Study Guide: A Small Binder for an Acetyltransferase

Begin with a tryptophan. On the target's surface, its broad, flat, mostly greasy ring lies against side chains from the first helix of a small binder, and a second tryptophan sits within reach of the same helix. Rings like these reward close packing, but polar groups surround them, so a binder here needs both greasy and hydrogen-bonding side chains.

The target is an acetyltransferase from an unclassified member of Candidatus Micrarchaeota, and the sequence shown may be only one domain of it. The binder is a 63-residue minibinder. Structures and outcomes alike are a model's plausible estimates; none of them is a laboratory measurement.

Target sequence: MTSIGKNQRVSASVSFQCKNLSIGDNCVIHDRVTFLGDEITIGDNVWIGQDAVLDGTGGLVIDDNVTIGIRACIFTHAGTKGFMLKKAPVKIGDYAWLMSGVTVNPGVKIGRDARVLNNALVTKDVDEASVASGAPAVVTGRVPEKERLSRVLKPQQS

Starting binder sequence: MRKLGLSEVFLEFLVFRLEQIAFMLGIDSYRDMSEEEIREAMRKRGGFEEEVIDDVMEYLRNR

Structure prediction before any mutation:
Amino acid sequence: MTSIGKNQRVSASVSFQCKNLSIGDNCVIHDRVTFLGDEITIGDNVWIGQDAVLDGTGGLVIDDNVTIGIRACIFTHAGTKGFMLKKAPVKIGDYAWLMSGVTVNPGVKIGRDARVLNNALVTKDVDEASVASGAPAVVTGRVPEKERLSRVLKPQQS
Amino acid sequence: MRKLGLSEVFLEFLVFRLEQIAFMLGIDSYRDMSEEEIREAMRKRGGFEEEVIDDVMEYLRNR
């Protein structure tokens, strides 16, 4: 079941391969984005760049006002030797900004206002308002208060 | 004059979001929009606070 709110811009090239997908209001879903797996919940005012892959096999929750960059990949499952499937949910907190090429491993929580820099491989939780970078990603600093998306974006109304 | 003191890196990100807004409006680039059109788009489609819009516009004038 796919449920999509109002005031959306969803590209005709988006691939809907997720069993249960919920998308809130005021979202932008760019060309060739793929939703796959079992459960994905996306809030309001989420921007997802071209070619991103969002995997809900282990459950994926993306809160309001999240920005997901071009070619970002969020995985909630991984194969093991012998085809055993490991699932673990991912949660992306509101106002988080995952830049281009970011990969998120199963089981990761990314906090509110966190900023994950280009091409980072996130293997562990990223706390609220932290800057994470590298492969594997490490926290390198804090997002300045005046540059947090929670400070520059108005709350969305439904 | 930019009032918020936003970093150039962050301002370039905001310009990137403006290009995405232009794309969703069927416009090739924000460069094809008047200042008034850009402000209206940033306000209504982007949800930006007025002070942020002001700083981005000043950045664009001096870029």

The tryptophans are the target's Trp47 and Trp97. In the starting binder, Arg17, Gln20 and Ile21 pack on Trp47, while Phe13 packs on Trp97. Nearby, Phe10 covers the target's Glu147, Leu149 and Val152. Loop residues Ser7, Gly47 and Glu49 add hydrogen bonds to the target's Glu147, Lys154 and Val152. Each design below is compared with the parent sequence, meaning the best binder so far. Try to answer each question before reading its result.

Is the p.Phe23His variant a stronger binder?

Result: No, it is predicted to bind about as well, and the parent sequence stays. In the parent, Phe23, on helix 1, packs on the target's His30. In the variant that packing gives way to a hydrogen bond from the backbone of His23 to the target's Arg9. Perhaps the new bond offsets the lost packing.

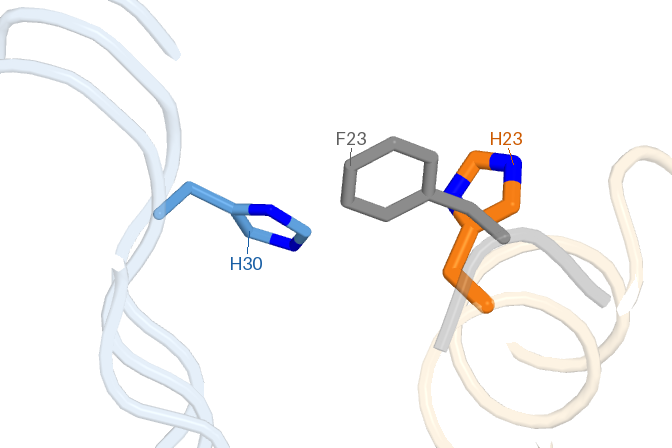
Close-up of p.Phe23His, with the old side chain gray, the new one orange and the target's His30 blue. Each close-up shows one of several predicted models, with close polar atoms joined by dashes; some don't hold up in repeat predictions, and the text doesn't count them.

Would it be possible for you to tell me how binding shifts, if at all, with the p.Phe10Tyr, p.Phe13Met and p.Gln20Asp variant of this binder?

Result: It is predicted to shift downward, so the parent sequence stays. All three positions lie on helix 1. Phe10 packs on the target's Glu147, Leu149 and Val152, Phe13 on Thr67 and Trp97, and Gln20 packs on His30 and Trp47 while hydrogen-bonding to His30. The model cannot place the new binder reliably, so its contacts can't be compared. Aspartate's negative charge may suit this site poorly, but the three substitutions are not separated.

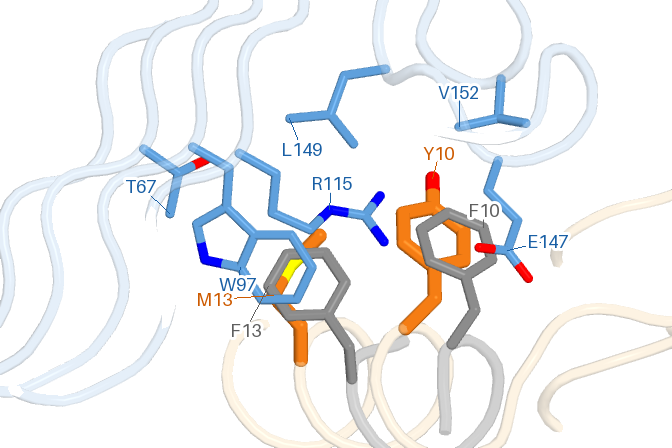
Close-up of p.Phe10Tyr and p.Phe13Met, with the target's Thr67, Trp97, Arg115, Glu147, Leu149 and Val152.

Is p.Phe13Pro with p.Arg17Lys an upgrade over the parent sequence for binding?

Result: No, it is a predicted downgrade, and the parent sequence stays. Phe13 packs on the target's Thr67 and Trp97; one helical turn on, Arg17 packs on Trp47 and hydrogen-bonds to Thr67. The variant's docking is too uncertain to interpret. A likely suspect is proline, which fits poorly inside a helix, though this pair alone cannot prove it.

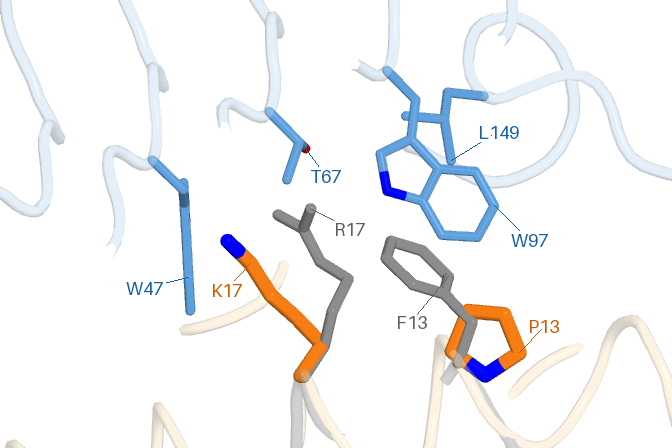
Close-up of p.Phe13Pro and p.Arg17Lys, laid onto the parent's pose, with the target's Trp47, Thr67, Trp97 and Leu149.

Does p.Phe10Trp with p.Phe23Leu weaken the interaction between the binder and the target?

Result: Yes, it is predicted to weaken the interaction, and the parent sequence stays. The two positions sit toward opposite ends of helix 1: Phe10 packs on the target's Glu147, Leu149 and Val152, and Phe23 on His30. No trustworthy arrangement emerges for the variant. Tryptophan may be too large for the space phenylalanine fills, but leucine's share of the loss is unknown.

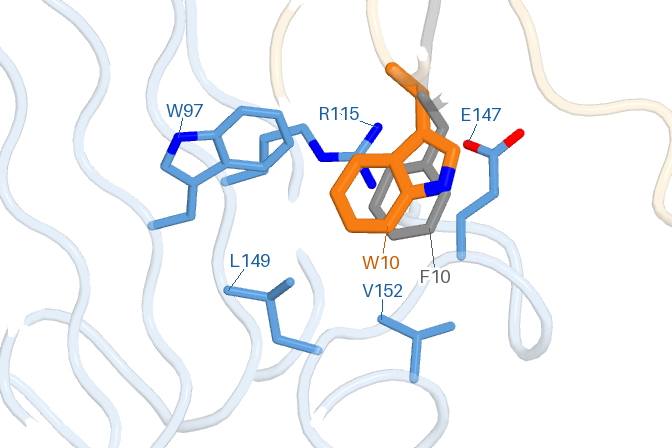
Close-up of p.Phe10Trp, with the target's Trp97, Arg115, Glu147, Leu149 and Val152.

Is the p.Phe13Tyr and p.Arg17Lys variant a stronger binder?

Result: No, it is expected to bind about as well, and the parent sequence stays. Tyr13 keeps the packing on the target's Thr67 and Trp97, adds Leu149, and hydrogen-bonds to Thr67. Lys17 gives up arginine's packing on Trp47 and its bond to Thr67, keeping only slight contact with Thr67 and Leu153. Elsewhere Phe16 gains Trp47 and Met24 gains Asn7, while Gln20 loses His30 and Ile21 loses Trp47. Tyrosine's hydroxyl may compensate for the weaker contact at position 17.

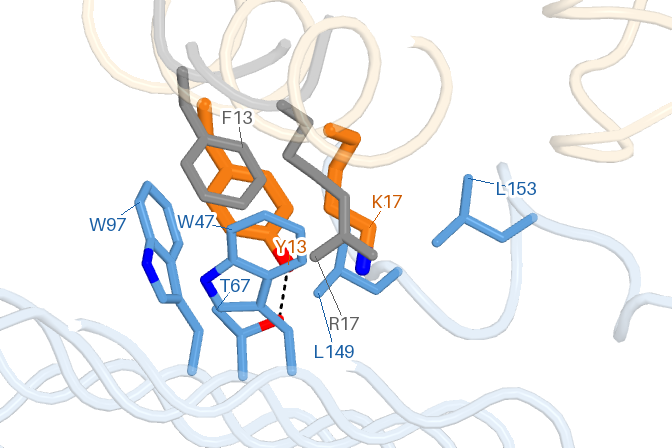
Close-up of p.Phe13Tyr and p.Arg17Lys, with the target's Trp47, Thr67, Trp97, Leu149 and Leu153.

Would it be possible for you to tell me how binding shifts, if at all, with the p.Phe10His and p.Gly47Ser variant of this binder?

Result: The prediction shifts downward, and the parent sequence stays. Phe10 packs on the target's Glu147, Leu149 and Val152, while Gly47, in a loop, pairs backbone to backbone with Lys154. The model offers no dependable view of the replacements. Histidine is more polar than phenylalanine and may suit the greasy Leu149 and Val152 less well, but the serine could also contribute.

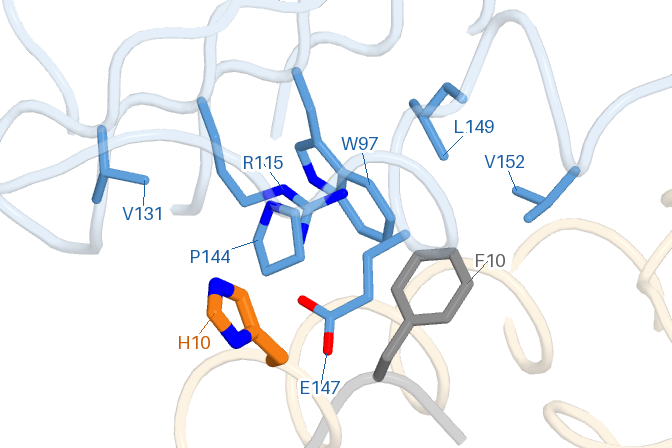
Close-up of p.Phe10His, with the target's Trp97, Arg115, Val131, Pro144, Glu147, Leu149 and Val152.

Is p.Ser7Gly with p.Phe10Tyr an upgrade over the parent sequence for binding?

Result: No, it is a downgrade by prediction, and the parent sequence stays. Ser7, in the loop before helix 1, hydrogen-bonds to the target's Glu147 through both backbone and side chain; Phe10 packs on Glu147, Leu149 and Val152. The variant's position on the target is unclear. Glycine has no side chain to make the second bond, which may matter, though tyrosine changes at the same time.

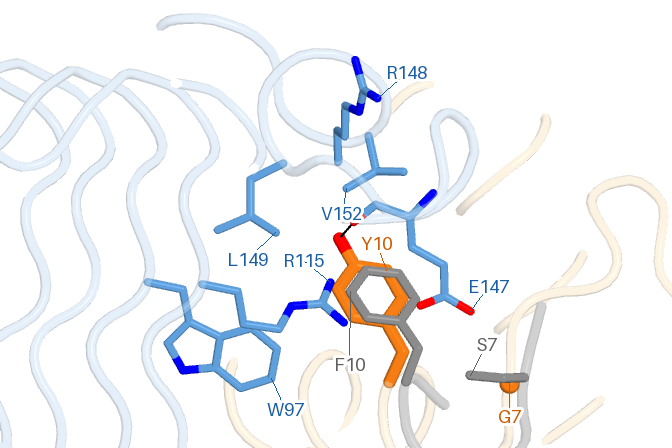
Close-up of p.Ser7Gly and p.Phe10Tyr, with the target's Trp97, Arg115, Glu147, Arg148, Leu149 and Val152.

Does the p.Leu6Val, p.Phe10His and p.Phe16Leu variant weaken the interaction between the binder and the target?

Result: Yes, the interaction is predicted to weaken, and the parent sequence stays. Leu6, in the loop, packs on the target's Lys146, and Phe10 on Glu147, Leu149 and Val152; Phe16, on helix 1, has no steady contact. Again the new contacts cannot be read with confidence. All three substitutions shrink a greasy side chain or make it more polar, which may cost packing, but none can be blamed alone.

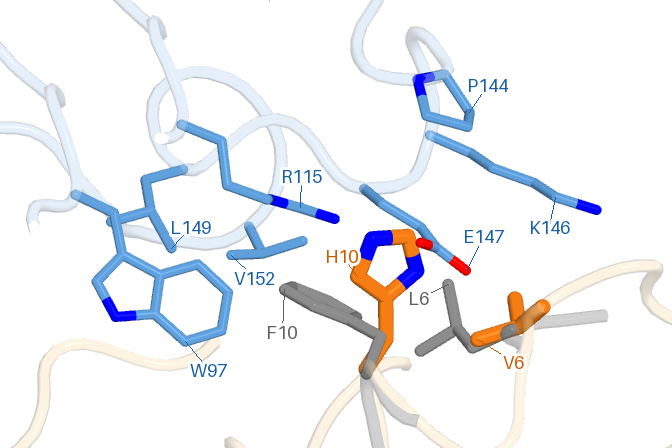
Close-up of p.Leu6Val and p.Phe10His, laid onto the parent's pose, with the target's Trp97, Arg115, Pro144, Lys146, Glu147, Leu149 and Val152.

Is the p.Ile21Tyr variant a stronger binder?

Result: No, it is predicted to bind about as well, and the parent sequence stays. On helix 1, Ile21 packs on the target's Trp47, and Tyr21 does the same. Both side chains can offer greasy surface to the ring, which may be why little changes. Away from the substitution, Glu49 loses its backbone pairing with the target's Val152.

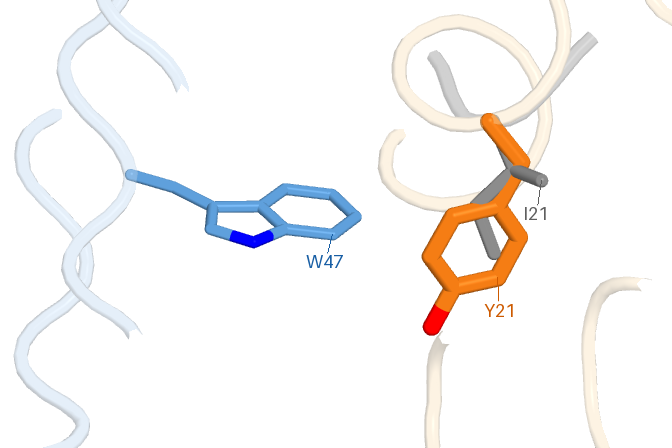
Close-up of p.Ile21Tyr, with the target's Trp47.

Would it be possible for you to tell me how binding shifts, if at all, with the p.Phe10Leu and p.Phe13Tyr variant of this binder?

Result: By prediction it doesn't shift, and the parent sequence stays. Leu10 still packs on the target's Glu147 and Val152 but loses Leu149. Tyr13 keeps Thr67 and Trp97, adds Leu149 and Leu153, and hydrogen-bonds to Thr67. Val9 gains Trp97; Arg17 trades Trp47 and Thr67 for Leu153 and Asn45; Leu6 loses Lys146. Tyrosine's extra contacts may balance what the smaller leucine gives up.

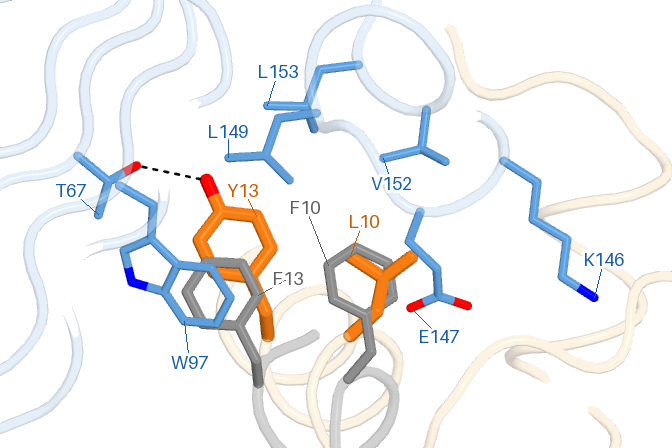
Close-up of p.Phe10Leu and p.Phe13Tyr, with the target's Thr67, Trp97, Lys146, Glu147, Leu149, Val152 and Leu153.

Is p.Phe13Leu with p.Arg17Lys and p.Ile21Asn an upgrade over the parent sequence for binding?

Result: No, it is a sideways move in the model's estimate, and the parent sequence stays. Leu13 keeps the target's Trp97 but loses Thr67. Lys17 keeps the hydrogen bond to Thr67 but loses the packing on Trp47, and Asn21 has no steady contact where Ile21 packs on Trp47. Met24 gains Asn7, while Gln20 loses His30. More contacts disappear than appear, so the contacts do not explain the even result.

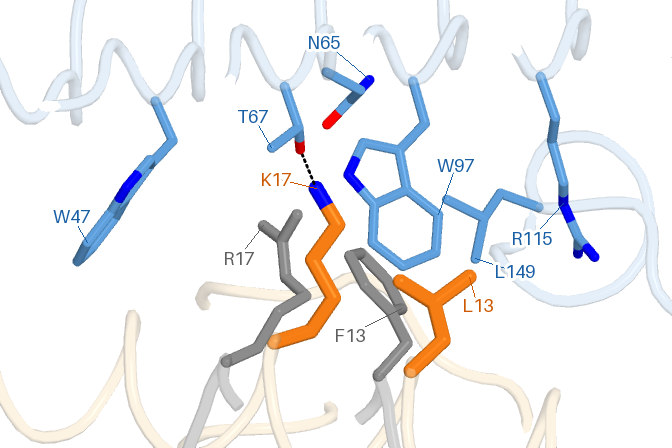
Close-up of p.Phe13Leu and p.Arg17Lys, with the target's Trp47, Asn65, Thr67, Trp97, Arg115 and Leu149.

Does p.Ser7Phe weaken the interaction between the binder and the target?

Result: Yes, it is predicted to weaken the interaction, and the parent sequence stays. Ser7 hydrogen-bonds to the target's Glu147 through its backbone and its side chain. How the variant would sit is left unresolved. Here the substitution stands alone, so the loss belongs to it: phenylalanine is bulky and cannot replace the side-chain hydrogen bond, a plausible cause.

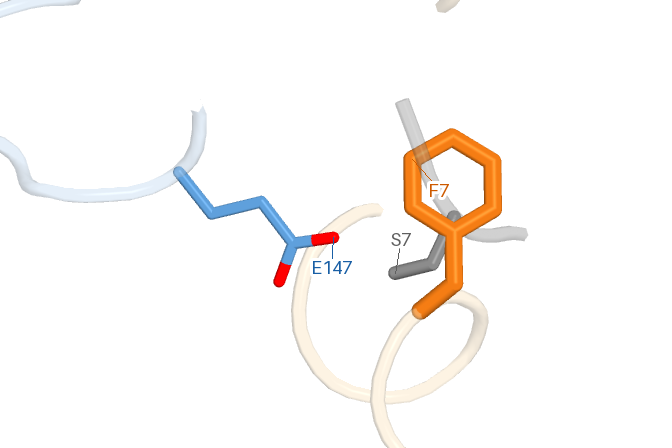
Close-up of p.Ser7Phe, with the target's Glu147.

Is the p.Met24Asn and p.Glu49Leu variant a stronger binder?

Result: Yes, much stronger by prediction, and it becomes the parent sequence. Met24, near the end of helix 1, packs on the target's Arg9 and Val28. Asn24 keeps Val28, and its side chain hydrogen-bonds to the backbone of Asn7 and Cys27. In the loop, Leu49 keeps Glu49's backbone pairing with Val152 and its packing on Lys154, and adds packing on Val152 and Leu153. Arg17 gains Leu149; Gln20 loses its packing on His30. Asparagine can form hydrogen bonds that methionine's side chain cannot, a likely help, but the two substitutions are not tested apart.

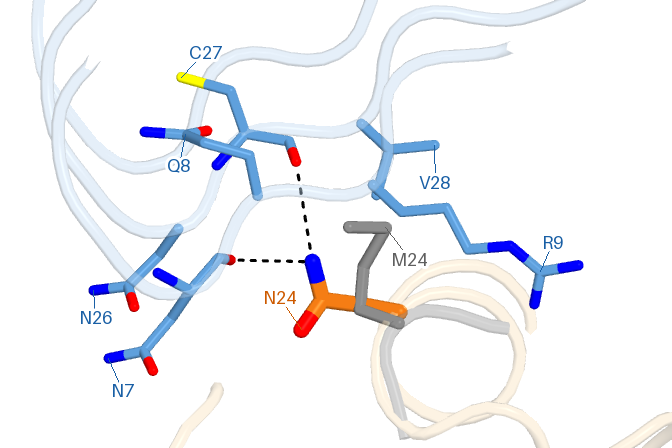
Close-up of p.Met24Asn, with the old binder laid onto the new pose and the target's Asn7, Gln8, Arg9, Asn26, Cys27 and Val28.

Would it be possible for you to tell me how binding shifts, if at all, with the p.Val9Glu, p.Phe13Ile and p.Arg17Lys variant of this binder?

Result: It is predicted to shift upward, and this variant becomes the parent sequence. Position 9 has no steady contact before or after. Ile13 keeps the target's Trp97 but drops Phe13's packing on Thr67 and Leu149. Lys17 keeps the hydrogen bond to Thr67 and the packing on Leu149, trading Trp47 for Leu153. Phe23 gains Trp47, Gln20 swaps its bond to His30 for one to Thr67, and Leu49 loses Leu153 and Lys154. With gains and losses mixed, the contacts do not show which substitution helps.

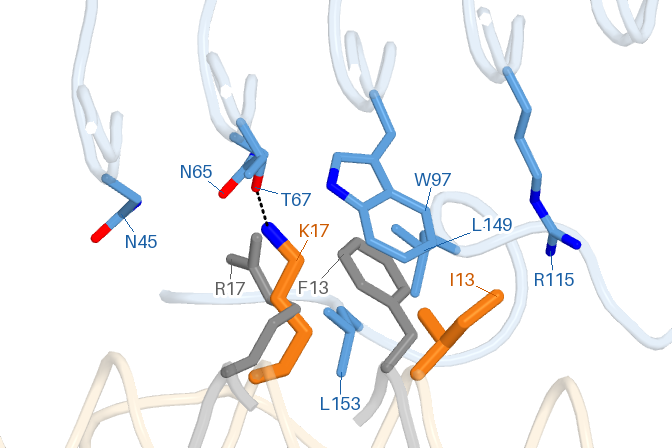
Close-up of p.Phe13Ile and p.Arg17Lys, with the target's Asn45, Asn65, Thr67, Trp97, Arg115, Leu149 and Leu153.

Is p.Ile27Gln an upgrade over the parent sequence for binding?

Result: Yes, it is a predicted upgrade, and it becomes the parent sequence. Ile27, in the loop after helix 1, only grazes the target's Arg9. In the variant, the backbone of Gln27 hydrogen-bonds to Arg9, and Phe16 gains packing on Thr67. The substitution stands alone, so the gain is its own, but the contacts do not show what glutamine's side chain contributes.

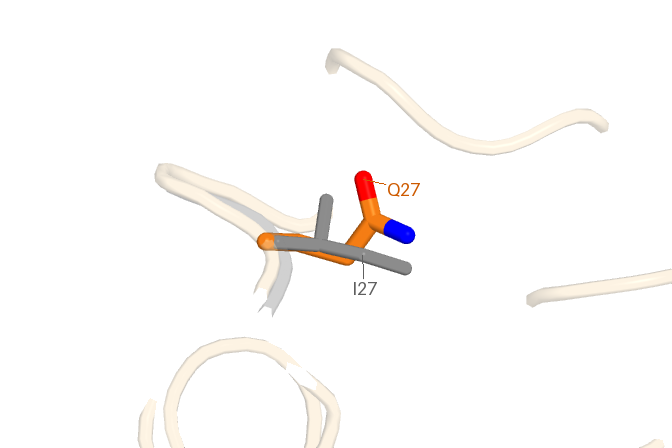
Close-up of p.Ile27Gln, where no target residue is near enough to be drawn.

Does p.Gln20Lys weaken the interaction between the binder and the target?

Result: Yes, it is predicted to weaken the interaction, and the parent sequence stays. Lys20 keeps both of Gln20's contacts, packing on the target's Trp47 and hydrogen-bonding to Thr67. The losses fall on its neighbors: Ile13 no longer packs on Leu149, nor Phe23 on Trp47. Lysine's added positive charge may be unwelcome here.

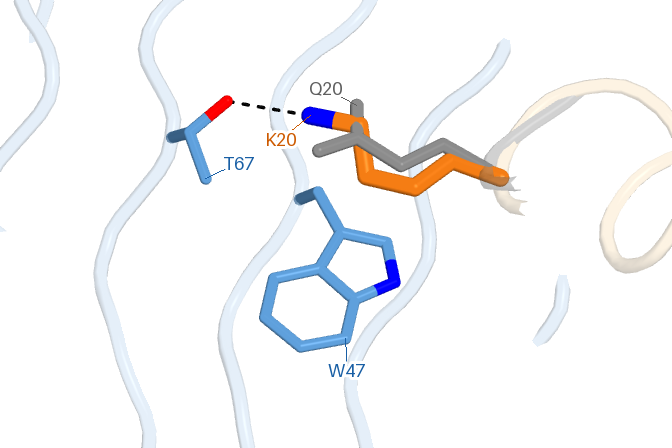
Close-up of p.Gln20Lys, with the target's Trp47 and Thr67.

Is the p.Leu14Asp and p.Phe23Trp variant a stronger binder?

Result: No, it is predicted to be a far weaker binder, and the parent sequence stays. Leu14 only brushes the target's Leu149 and Val152. Phe23 now does much more: it packs on Arg9, Val28, His30 and Trp47, and its backbone hydrogen-bonds to Arg9. The model loses its grip on how the variant docks. Tryptophan may be too bulky for so crowded a spot, but the aspartate could be equally at fault.

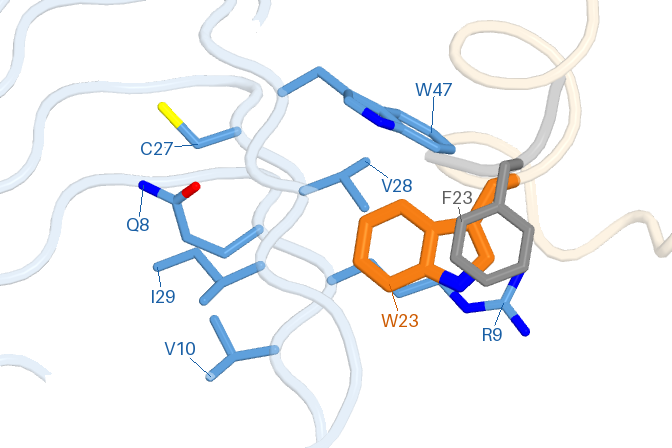
Close-up of p.Phe23Trp, laid onto the parent's pose, with the target's Gln8, Arg9, Val10, Cys27, Val28, Ile29 and Trp47.

Would it be possible for you to tell me how binding shifts, if at all, with the p.Phe10Ile and p.Gly46Ser variant of this binder?

Result: It is predicted to shift sharply downward, and the parent sequence stays. Phe10 packs on the target's Glu147, Leu149 and Val152, and Gly46, on helix 2, lightly touches Leu153, Lys154 and Pro155. The variant yields no pose worth reading. Losing the aromatic ring is not a sufficient explanation, since leucine at position 10 held level in an earlier pairing; the serine may matter too.

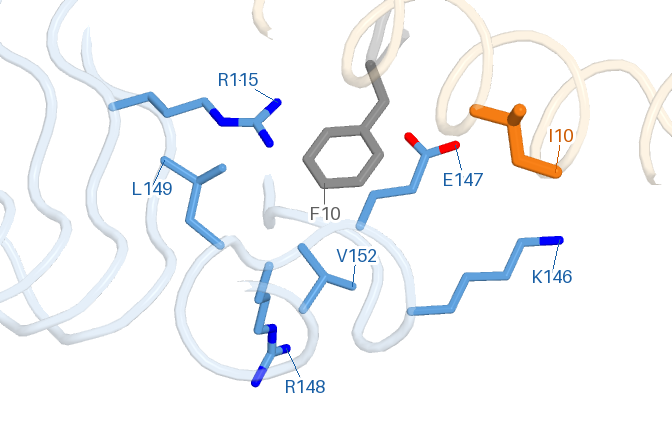
Close-up of p.Phe10Ile, laid onto the parent's pose, with the target's Arg115, Lys146, Glu147, Arg148, Leu149 and Val152.

The best design overall is therefore the p.Ile27Gln variant, predicted to bind far better than the starting binder. It carries Glu9, Ile13, Lys17, Asn24, Gln27 and Leu49.

Final binder sequence: MRKLGLSEEFLEILVFKLEQIAFNLGQDSYRDMSEEEIREAMRKRGGFLEEVIDDVMEYLRNR

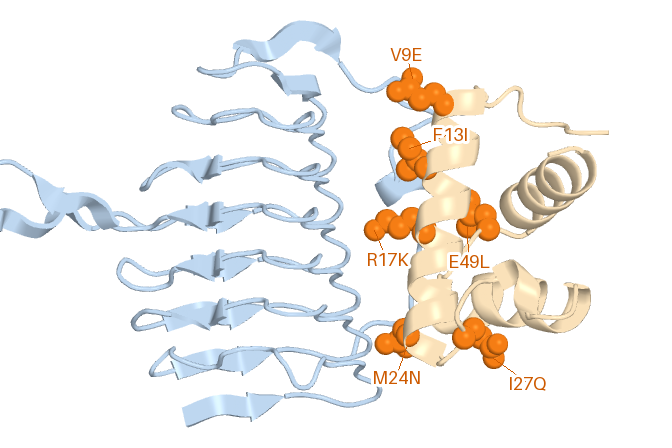
The whole final complex, with the target pale blue, the binder pale orange and the side chains that differ from the start as orange spheres.

What does this target want from a binder? The predictions favor a first helix with a greasy face. Phenylalanine at position 10 covers the target's Leu149 and Val152; leucine holds level in one pairing, while tyrosine, histidine, tryptophan and isoleucine appear only in losing combinations. Position 13, against Trp97, accepts tyrosine, leucine or isoleucine in some combinations, but proline and methionine appear only in losing ones. Phenylalanine at 23 is a sound choice: histidine alone holds level, while leucine and tryptophan occur in losing pairs. Position 21 looks tolerant.

Polar side chains belong at particular places. Position 17 suits a long, positively charged residue, arginine or lysine, that can reach Thr67. Position 20 favors neutral glutamine, since lysine alone weakens the prediction and aspartate sits in a losing group. Asparagine at 24 can bond to the target's backbone, and leucine at 49 adds greasy contact; they arrive together, so their shares remain unknown. Glutamine at 27 helps by itself.

In the loops, the predictions favor keeping serine at 7, where phenylalanine alone does harm and glycine belongs to a losing pair. Keeping the glycines at 46 and 47 is the cautious choice, because serine at either appears only in a losing pair.